# Designing a minibinder for a PSP1 C-terminal domain

A phenylalanine at the start of a helix, flanked by charged residues and lying near an open strand edge, marks this site on a PSP1 C-terminal domain-containing protein from a marine sediment metagenome. The starting binder pairs its third strand with that edge and lays its helix against the target's. All structures and binding effects here are computed predictions, not measurements.

Target: MALVGIEIYPTGGMVHVICKKTNLETTDWCLYPLRDGMGLGRIKFICLSSEKTTFLGGEKIRKATPEDRAEFEHRHQIEKKSYQIALEKISSHKLPMKLIATKYPLESSRITFHYTAKERVDFRALVKDLVDLEIILFA

Starting binder: MPRLKSVRMNLYLYRDEDGNPNLMIMIRVRLEDGKELQFVFPQKVSDDPRRLRRQIRQVRREFRELKRELFRKYNQ

Predicted starting complex, target first:
């Protein structure tokens, strides 16, 4: 088993994953699991251990193919467009809320919009507008 | 226009790090092709049970109207 340190693309944070010994090397691009879908990152270190005889299993990471990276970039562009559209609609409806993130991970069928608000917000108009626009982006 | 398979809402009541009550409103719009839009709206709610019940009822009423309008538009 190995402890693998992965630098998260594009944000630059770190995630640590335990996996079976594989054909992985530092600087490889890899996919690592999220609660929904897969994240993309670069392997920064691999720590092998023969002491861990009680490993029950690990997270499944794998090398990212060029196709994986291209699809990640495609989805990242959709995330950026969706983020901008949602910001515009929040402003046009004068909604007292803040858009935190828009996420569309690899191997996910779901775009998620994360918001915060200090008070009750009538979400009806915003959701209707975003459904109209995001269906176009999914096409 | 794509057709909608479902429009669902889940509500989760929780306390934040400061102990303040919050309602996580999650709305999921699933298309017939399997793609999904999810909207996550956490918002502060009252500690008072009567006010909390009113807040939840209002959210549920708004959701029912939204669901009706979305199906009318996208599923004829």
């Amino acid at each position: 088993m190995a402890l693998v340190g992965i630098e998260i693309y594009p944000t630059g944070g770190m995630v640590h994953v335990i996996c079976k010994k594989t054909n992985l090397e530092t600087t490889d691009w890899c996919l690592y699991p999220l609660r929904d879908g897969m994240g993309l990152g670069r392997i920064k270190f691999i720590c092998l251990s023969s002491e861990k005889t009680t490993f029950l299993g690990g997270e499944k990471i794998r090398k990212a193919t060029p196709e994986d990276r291209a699809e990640f970039e495609h989805r990242h562009q959709i995330e950026k467009k969706s983020y901008q559209i949602a910001l515009e609609k929040i402003s046009s409806h004068k909604l007292p809320m803040k858009l935190i993130a828009t996420k569309y991970p690899l191997e996910s069928s779901r775009i998620t919009f994360h918001y915060t608000a200090k008070e009750r917000v009538d979400f009806r108009a915003l959701v209707k507008d975003l459904v109209d626009l995001e269906i176009i982006l999914f096409a | 226009m794509p057709r909608l398979k479902s429009v669902r809402m889940n509500l989760y009541l929780y306390r934040d790090e400061d102990g303040n009550p919050n309602l996580m409103i999650m709305i999921r719009v699933r298309l017939e092709d399997g793609k999904e839009l999810q909207f996550v709206f956490p918002q502060k709610v009252s500690d008072d049970p009567r006010r909390l019940r009113r807040q939840i009822r209002q959210v549920r009423r708004e959701f029912r109207e939204l669901k009706r309008e979305l199906f009318r538009k996208y599923n004829q």

Residues numbered up to 76 below are the binder's; higher numbers are the target's. Each mutant derives from the current lead, initially the starting binder, and replaces it only by outperforming it.

## Mutant 1

Phe41 touches Met97, Tyr115, Phe123 and Val127, while Tyr74 touches Val131, Asp132 and Ile135. What do Phe41→Trp and Tyr74→Trp do?

They are predicted to be tolerated, without gain. Trp41 keeps only Tyr115 and Phe123, and Trp74 loses Val131, so larger rings apparently add no useful packing.

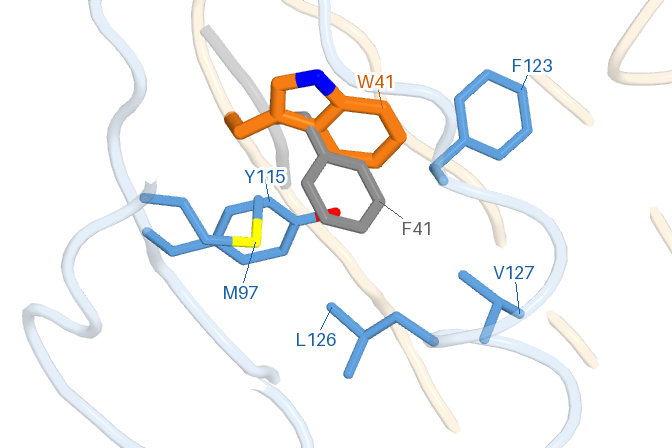
Phe41→Trp near Tyr115 and Phe123, with the old side chain gray, the new orange and target residues blue. Here and below, any dashes link polar atoms that lie close in one sampled model; the text follows the consensus of the predictions, so the two can differ.

## Mutant 2

Glu36 on the pairing strand forms a salt bridge with Arg110, as helical Glu65 does with Arg124. How do Glu36→Tyr and Glu65→Arg fare?

They are predicted to weaken binding greatly. Tyr36 retains backbone pairing but loses its bridge, and Arg65 puts positive charge beside Arg124. Either could be responsible.

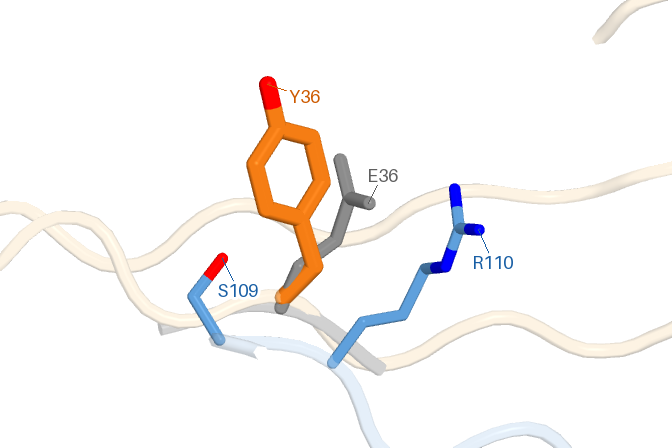
Glu36→Tyr beside Ser109 and Arg110.

## Mutant 3

Arg28 sits near the like-charged Arg110; helical Glu62 bridges to Arg120 and contacts Phe123 and Arg124. What follows from Arg28→Glu and Glu62→Val?

The mutant underperforms in silico. Glu28 finds no stable partner and Val62 reaches only Phe123, so the losses probably outweigh any relief from repulsion.

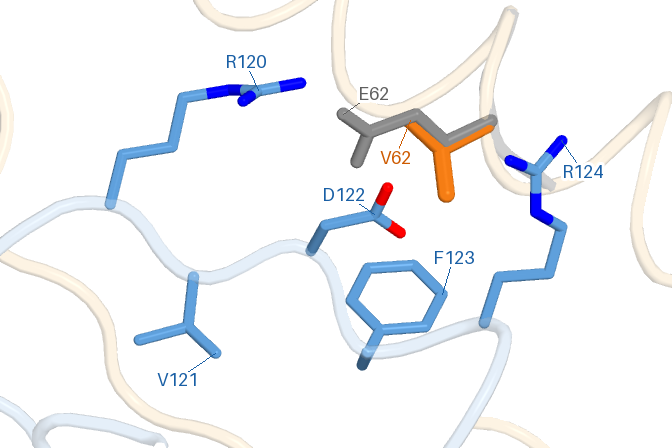
Glu62→Val near Arg120, Phe123 and Arg124.

## Mutant 4

On the pairing strand, Leu37 contacts Val131, Glu134 and Phe138, and Val40 rests against His114. What about Leu37→Gln with Val40→Ala?

Predicted binding diminishes sharply. Gln37 touches Ile111 and Glu134 but leaves Val131 and Phe138, while Ala40 loses His114. Backbone pairing survives, suggesting that side-chain packing matters too.

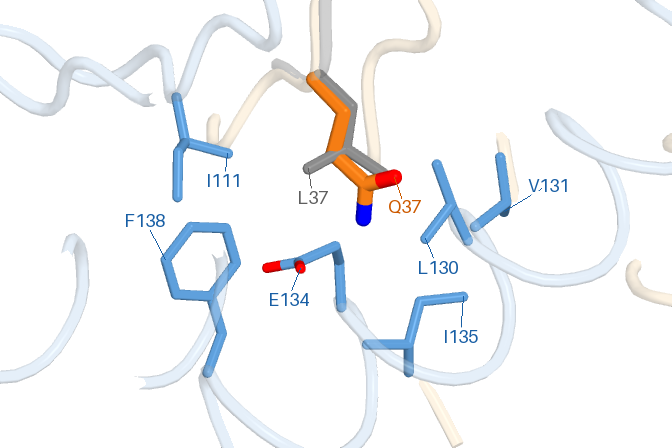
Leu37→Gln among Ile111, Val131, Glu134 and Phe138.

## Mutant 5

Phe41 reaches from Met97 to Val127, and Glu62 pairs with Arg120. How do Phe41→Ile and Glu62→Tyr compare?

The mutant is about level by the score. Ile41 loses Met97 and Val127; Tyr62 gives up the bridge but lies against Asp122, Phe123 and Arg124, which may compensate.

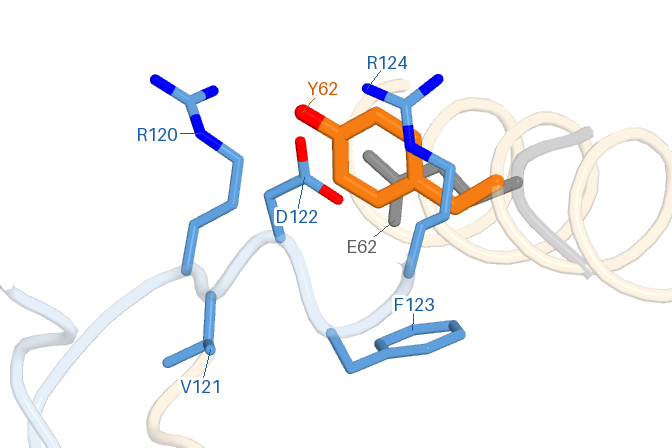
Glu62→Tyr beside Asp122, Phe123 and Arg124.

## Mutant 6

Glu36 bridges to Arg110, and Lys73, late in the helix, to Asp132. What comes of Glu36→Asn and Lys73→Arg?

The pair is predicted to be very damaging. Arg73 preserves its bridge, so suspicion falls on the short, neutral Asn36, which hydrogen-bonds to Ser109 but merely rests against Arg110.

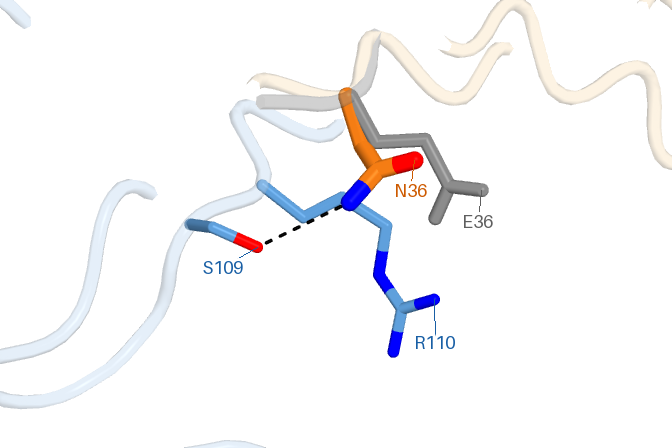
Glu36→Asn with Ser109 and Arg110.

## Mutant 7

What happens when Glu36→Leu replaces Arg110's partner and Phe41→Val replaces the ring touching Met97, Tyr115, Phe123 and Val127?

The mutant is far inferior by the score. Leu36 touches Arg110 without pairing with its charge, Val41 keeps only Tyr115, and Gln38 loses its hydrogen bond to Thr112. Both mutations plausibly contribute.

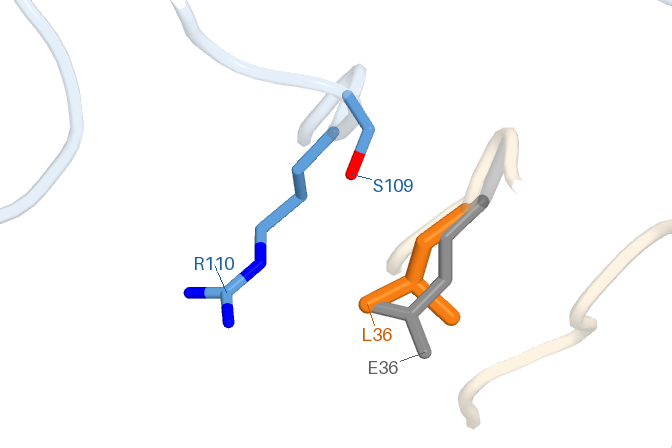
Glu36→Leu next to Ser109 and Arg110.

## Mutant 8

Along the helix, Glu62 bridges to Arg120 and Leu70 contacts Lys128 and Val131. Do Glu62→Asp and Leu70→Met matter?

Predicted binding is essentially unchanged. Asp62 reproduces the glutamate's contacts and Met70 still covers Val131, so the relevant chemistry seems preserved.

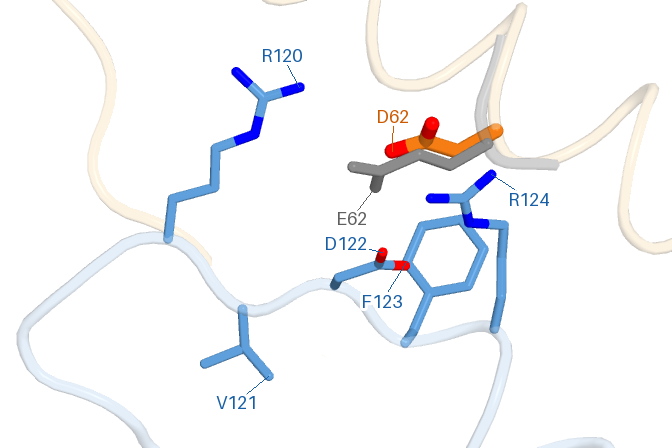
Glu62→Asp near Arg120 and Phe123.

## Mutant 9

Leu37 lies against Val131, Glu134 and Phe138, while Glu62 sits between Arg120 and Arg124. What do Leu37→Phe and Glu62→Lys bring?

They are predicted to weaken binding. Phe37 trades Val131 for Ile135, and Lys62 loses the Arg120 bridge. A poorly fitting ring or added positive charge near arginines could explain it.

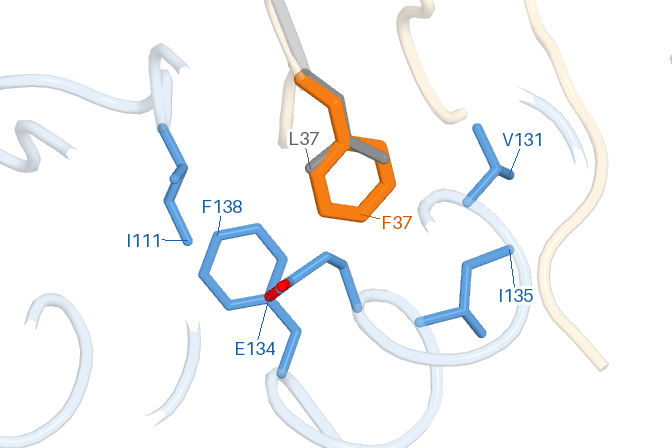
Leu37→Phe among Val131, Ile135 and Phe138.

## Mutant 10

Pro42, on the pairing strand, touches Tyr115, and Glu62 bridges to Arg120. How does Pro42→His fare with Glu62→Tyr?

This mutant outperforms in silico and becomes the current lead. His42 makes backbone hydrogen bonds with Tyr115 and Ala117 and touches Thr116; Lys44 also pairs with Ala117. Tyr62 hydrogen-bonds to Arg120 and covers Asp122, Phe123 and Arg124. Proline lacks a backbone NH, so replacing it probably lets the pairing extend, though neither mutation is tested alone.

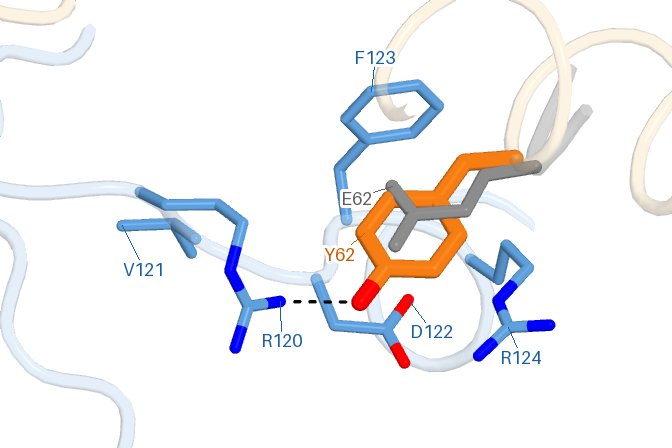
Glu62→Tyr with Arg120, Asp122, Phe123 and Arg124.

## Mutant 11

Leu31, on the second strand, touches Ile135; Gln43 contacts Glu119 and Arg120. What results from Leu31→Phe and Gln43→Glu?

They are predicted to boost binding, and both join the current lead. Phe31 settles against Val131 and Glu134, while Glu43 bridges to Arg120 and hydrogen-bonds to Val121's backbone. Giving Arg120 an acidic partner again may help, as may the ring's packing.

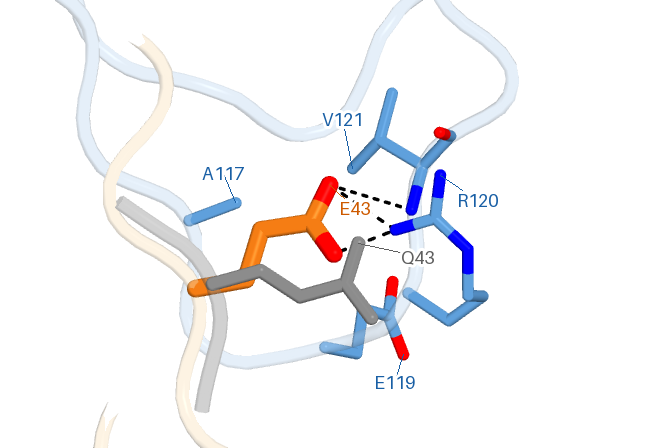
Gln43→Glu near Glu119, Arg120 and Val121.

## Mutant 12

Glu69 bridges to Lys128, and Leu70 touches Lys128 and Val131. What is the effect of Glu69→Asp and Leu70→Asp?

The pair is predicted to be tolerated, with no advantage. Asp69 has no lasting contact and Asp70 keeps only Lys128, but Phe71 now meets Val131, perhaps standing in for the leucine.

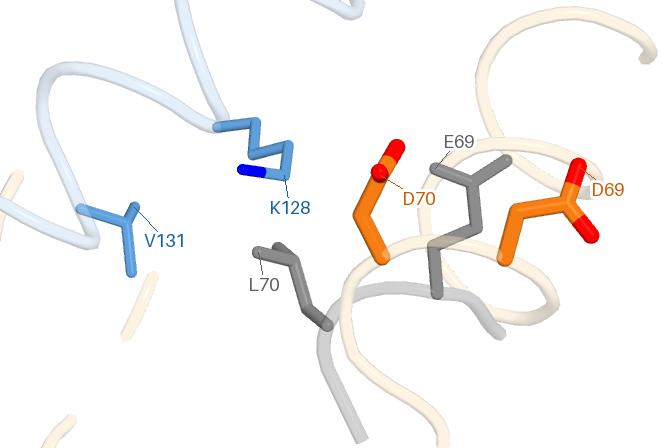
Glu69→Asp and Leu70→Asp beside Lys128 and Val131.

## Mutant 13

Phe39 nestles among Phe113, Tyr115, Val127, Leu130 and Val131; helical Leu66 covers Phe123, Arg124, Val127 and Lys128. How do Phe39→Met and Leu66→Gly perform?

The mutant is inferior by the score. Met39 loses Phe113 and Val131, and Gly66 only grazes Arg124. A thinner hydrophobic core is the likely cause, and glycine may also loosen the helix.

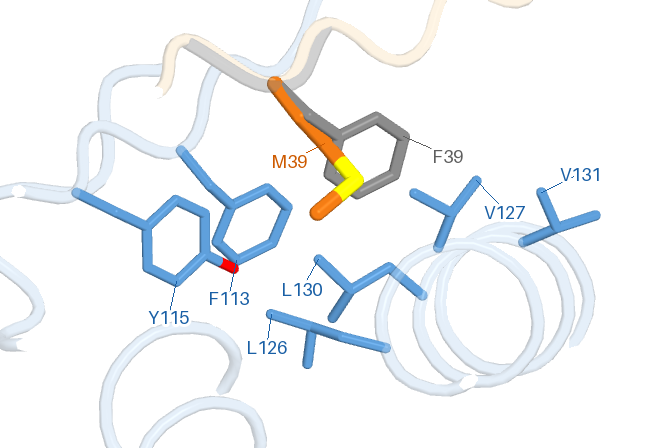
Phe39→Met among Phe113, Tyr115, Val127 and Leu130.

## Mutant 14

Gln38 contacts Arg110 and Thr112, and His42 touches Thr116, both within the paired strand. What do Gln38→Glu and His42→Asn change?

The mutant matches the current lead in silico. Glu38 keeps the same contacts and Asn42 the backbone bonds, although the Thr116 contact and Glu43's bridge disappear. Position 42 seems to contribute mainly through its backbone.

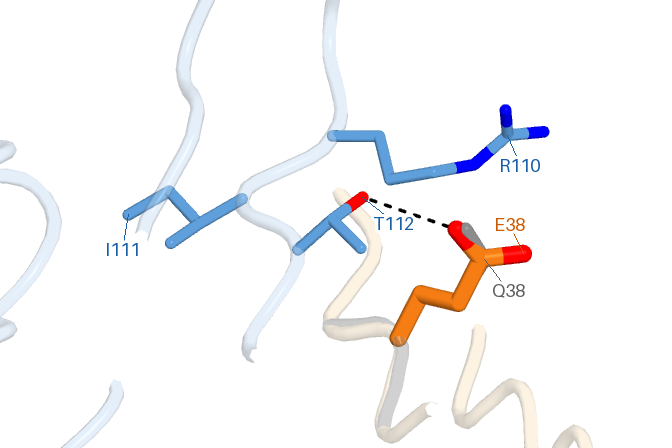
Gln38→Glu alongside Arg110, Ile111 and Thr112.

## Mutant 15

Phe39 and Leu66 both touch Val127, between the target's strand and the binder's helix. What happens with Phe39→Tyr and Leu66→Lys?

Binding is predicted to weaken severely. Tyr39 retains only Phe113 and Leu130, while Lys66 still meets Phe123, Arg124 and Val127. Burying a hydroxyl and a charge in this greasy region is probably costly.

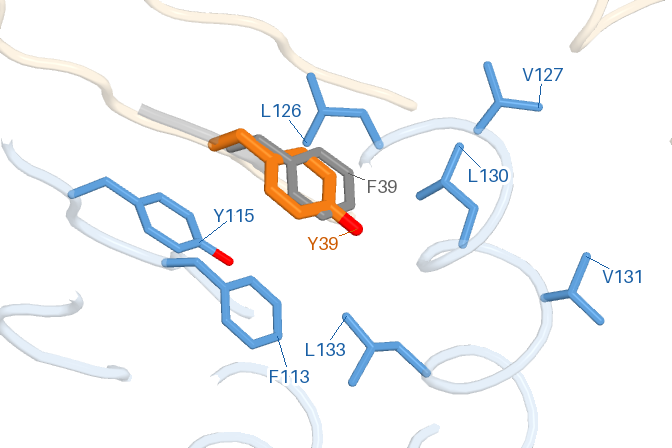
Phe39→Tyr amid Phe113, Tyr115, Val127 and Leu130.

## Mutant 16

Glu65 and Lys73 form salt bridges with Arg124 and Asp132, respectively. Where do Glu65→Gln and Lys73→Asn leave the design?

It stays about even by the score. Gln65 hydrogen-bonds to Arg124 and Asn73 makes no steady contact, suggesting that these bridges are dispensable.

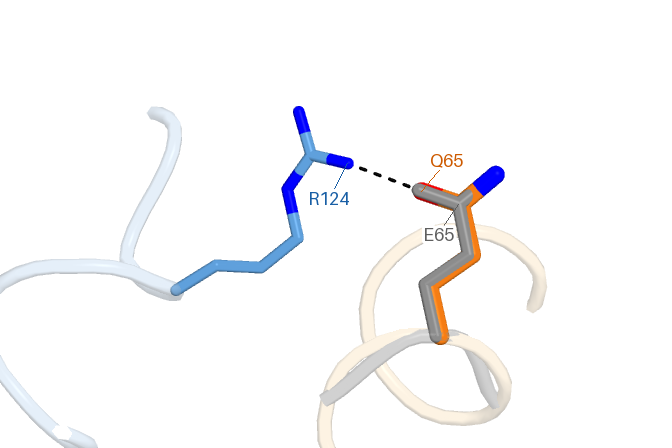
Glu65→Gln beside Arg124.

## Mutant 17

Arg110 has the like-charged Arg28 nearby and Glu36 as its partner. What about Arg28→Phe with Glu36→Gln?

The combination is predicted to be tolerated, without improvement. Gln36 hydrogen-bonds to Arg110 and Phe28 leans against it. That polar bond, the new packing or reduced repulsion may offset the lost bridge.

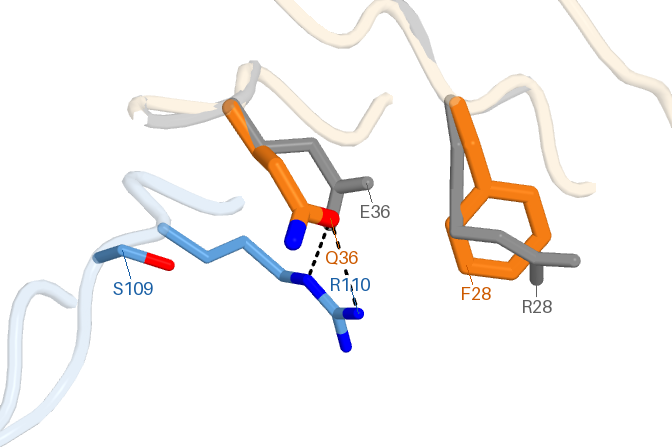
Glu36→Gln and Arg28→Phe near Ser109 and Arg110.

## What the target wants

The best design is mutant 11, carrying Leu31→Phe, Pro42→His, Gln43→Glu and Glu62→Tyr. It is far superior to the start by the score, with a confidently predicted interface.

Final binder: MPRLKSVRMNLYLYRDEDGNPNLMIMIRVRFEDGKELQFVFHEKVSDDPRRLRRQIRQVRRYFRELKRELFRKYNQ

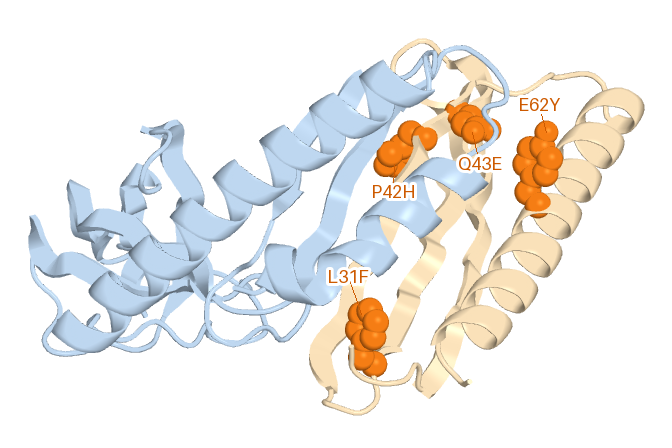
The final complex, with the target pale blue, the binder pale orange and mutated side chains as orange spheres.

Because mutations come in pairs, individual preferences are inferences. The predictions favor a binder strand paired along the target from Ser109 to Ala117, with a backbone NH at position 42, which either histidine or asparagine supplies.

They also favor a hydrophobic core of Leu37, Phe39 and Leu66 against the target's helix. Position 41 accepts phenylalanine, tryptophan or isoleucine, and Phe31 and Tyr62 offer aromatic packing on either side. Arg110 appears to need a polar partner at position 36: glutamate, or glutamine alongside Phe28. An acid at 43 suits Arg120, although that bridge, like those from 65, 69 and 73, can be lost with little predicted cost.

The predictions argue against proline at 42, polar or much smaller residues in the core, side chains at 36 that fail to bond with Arg110, and positive charges at 62 or 65, facing the target's arginines.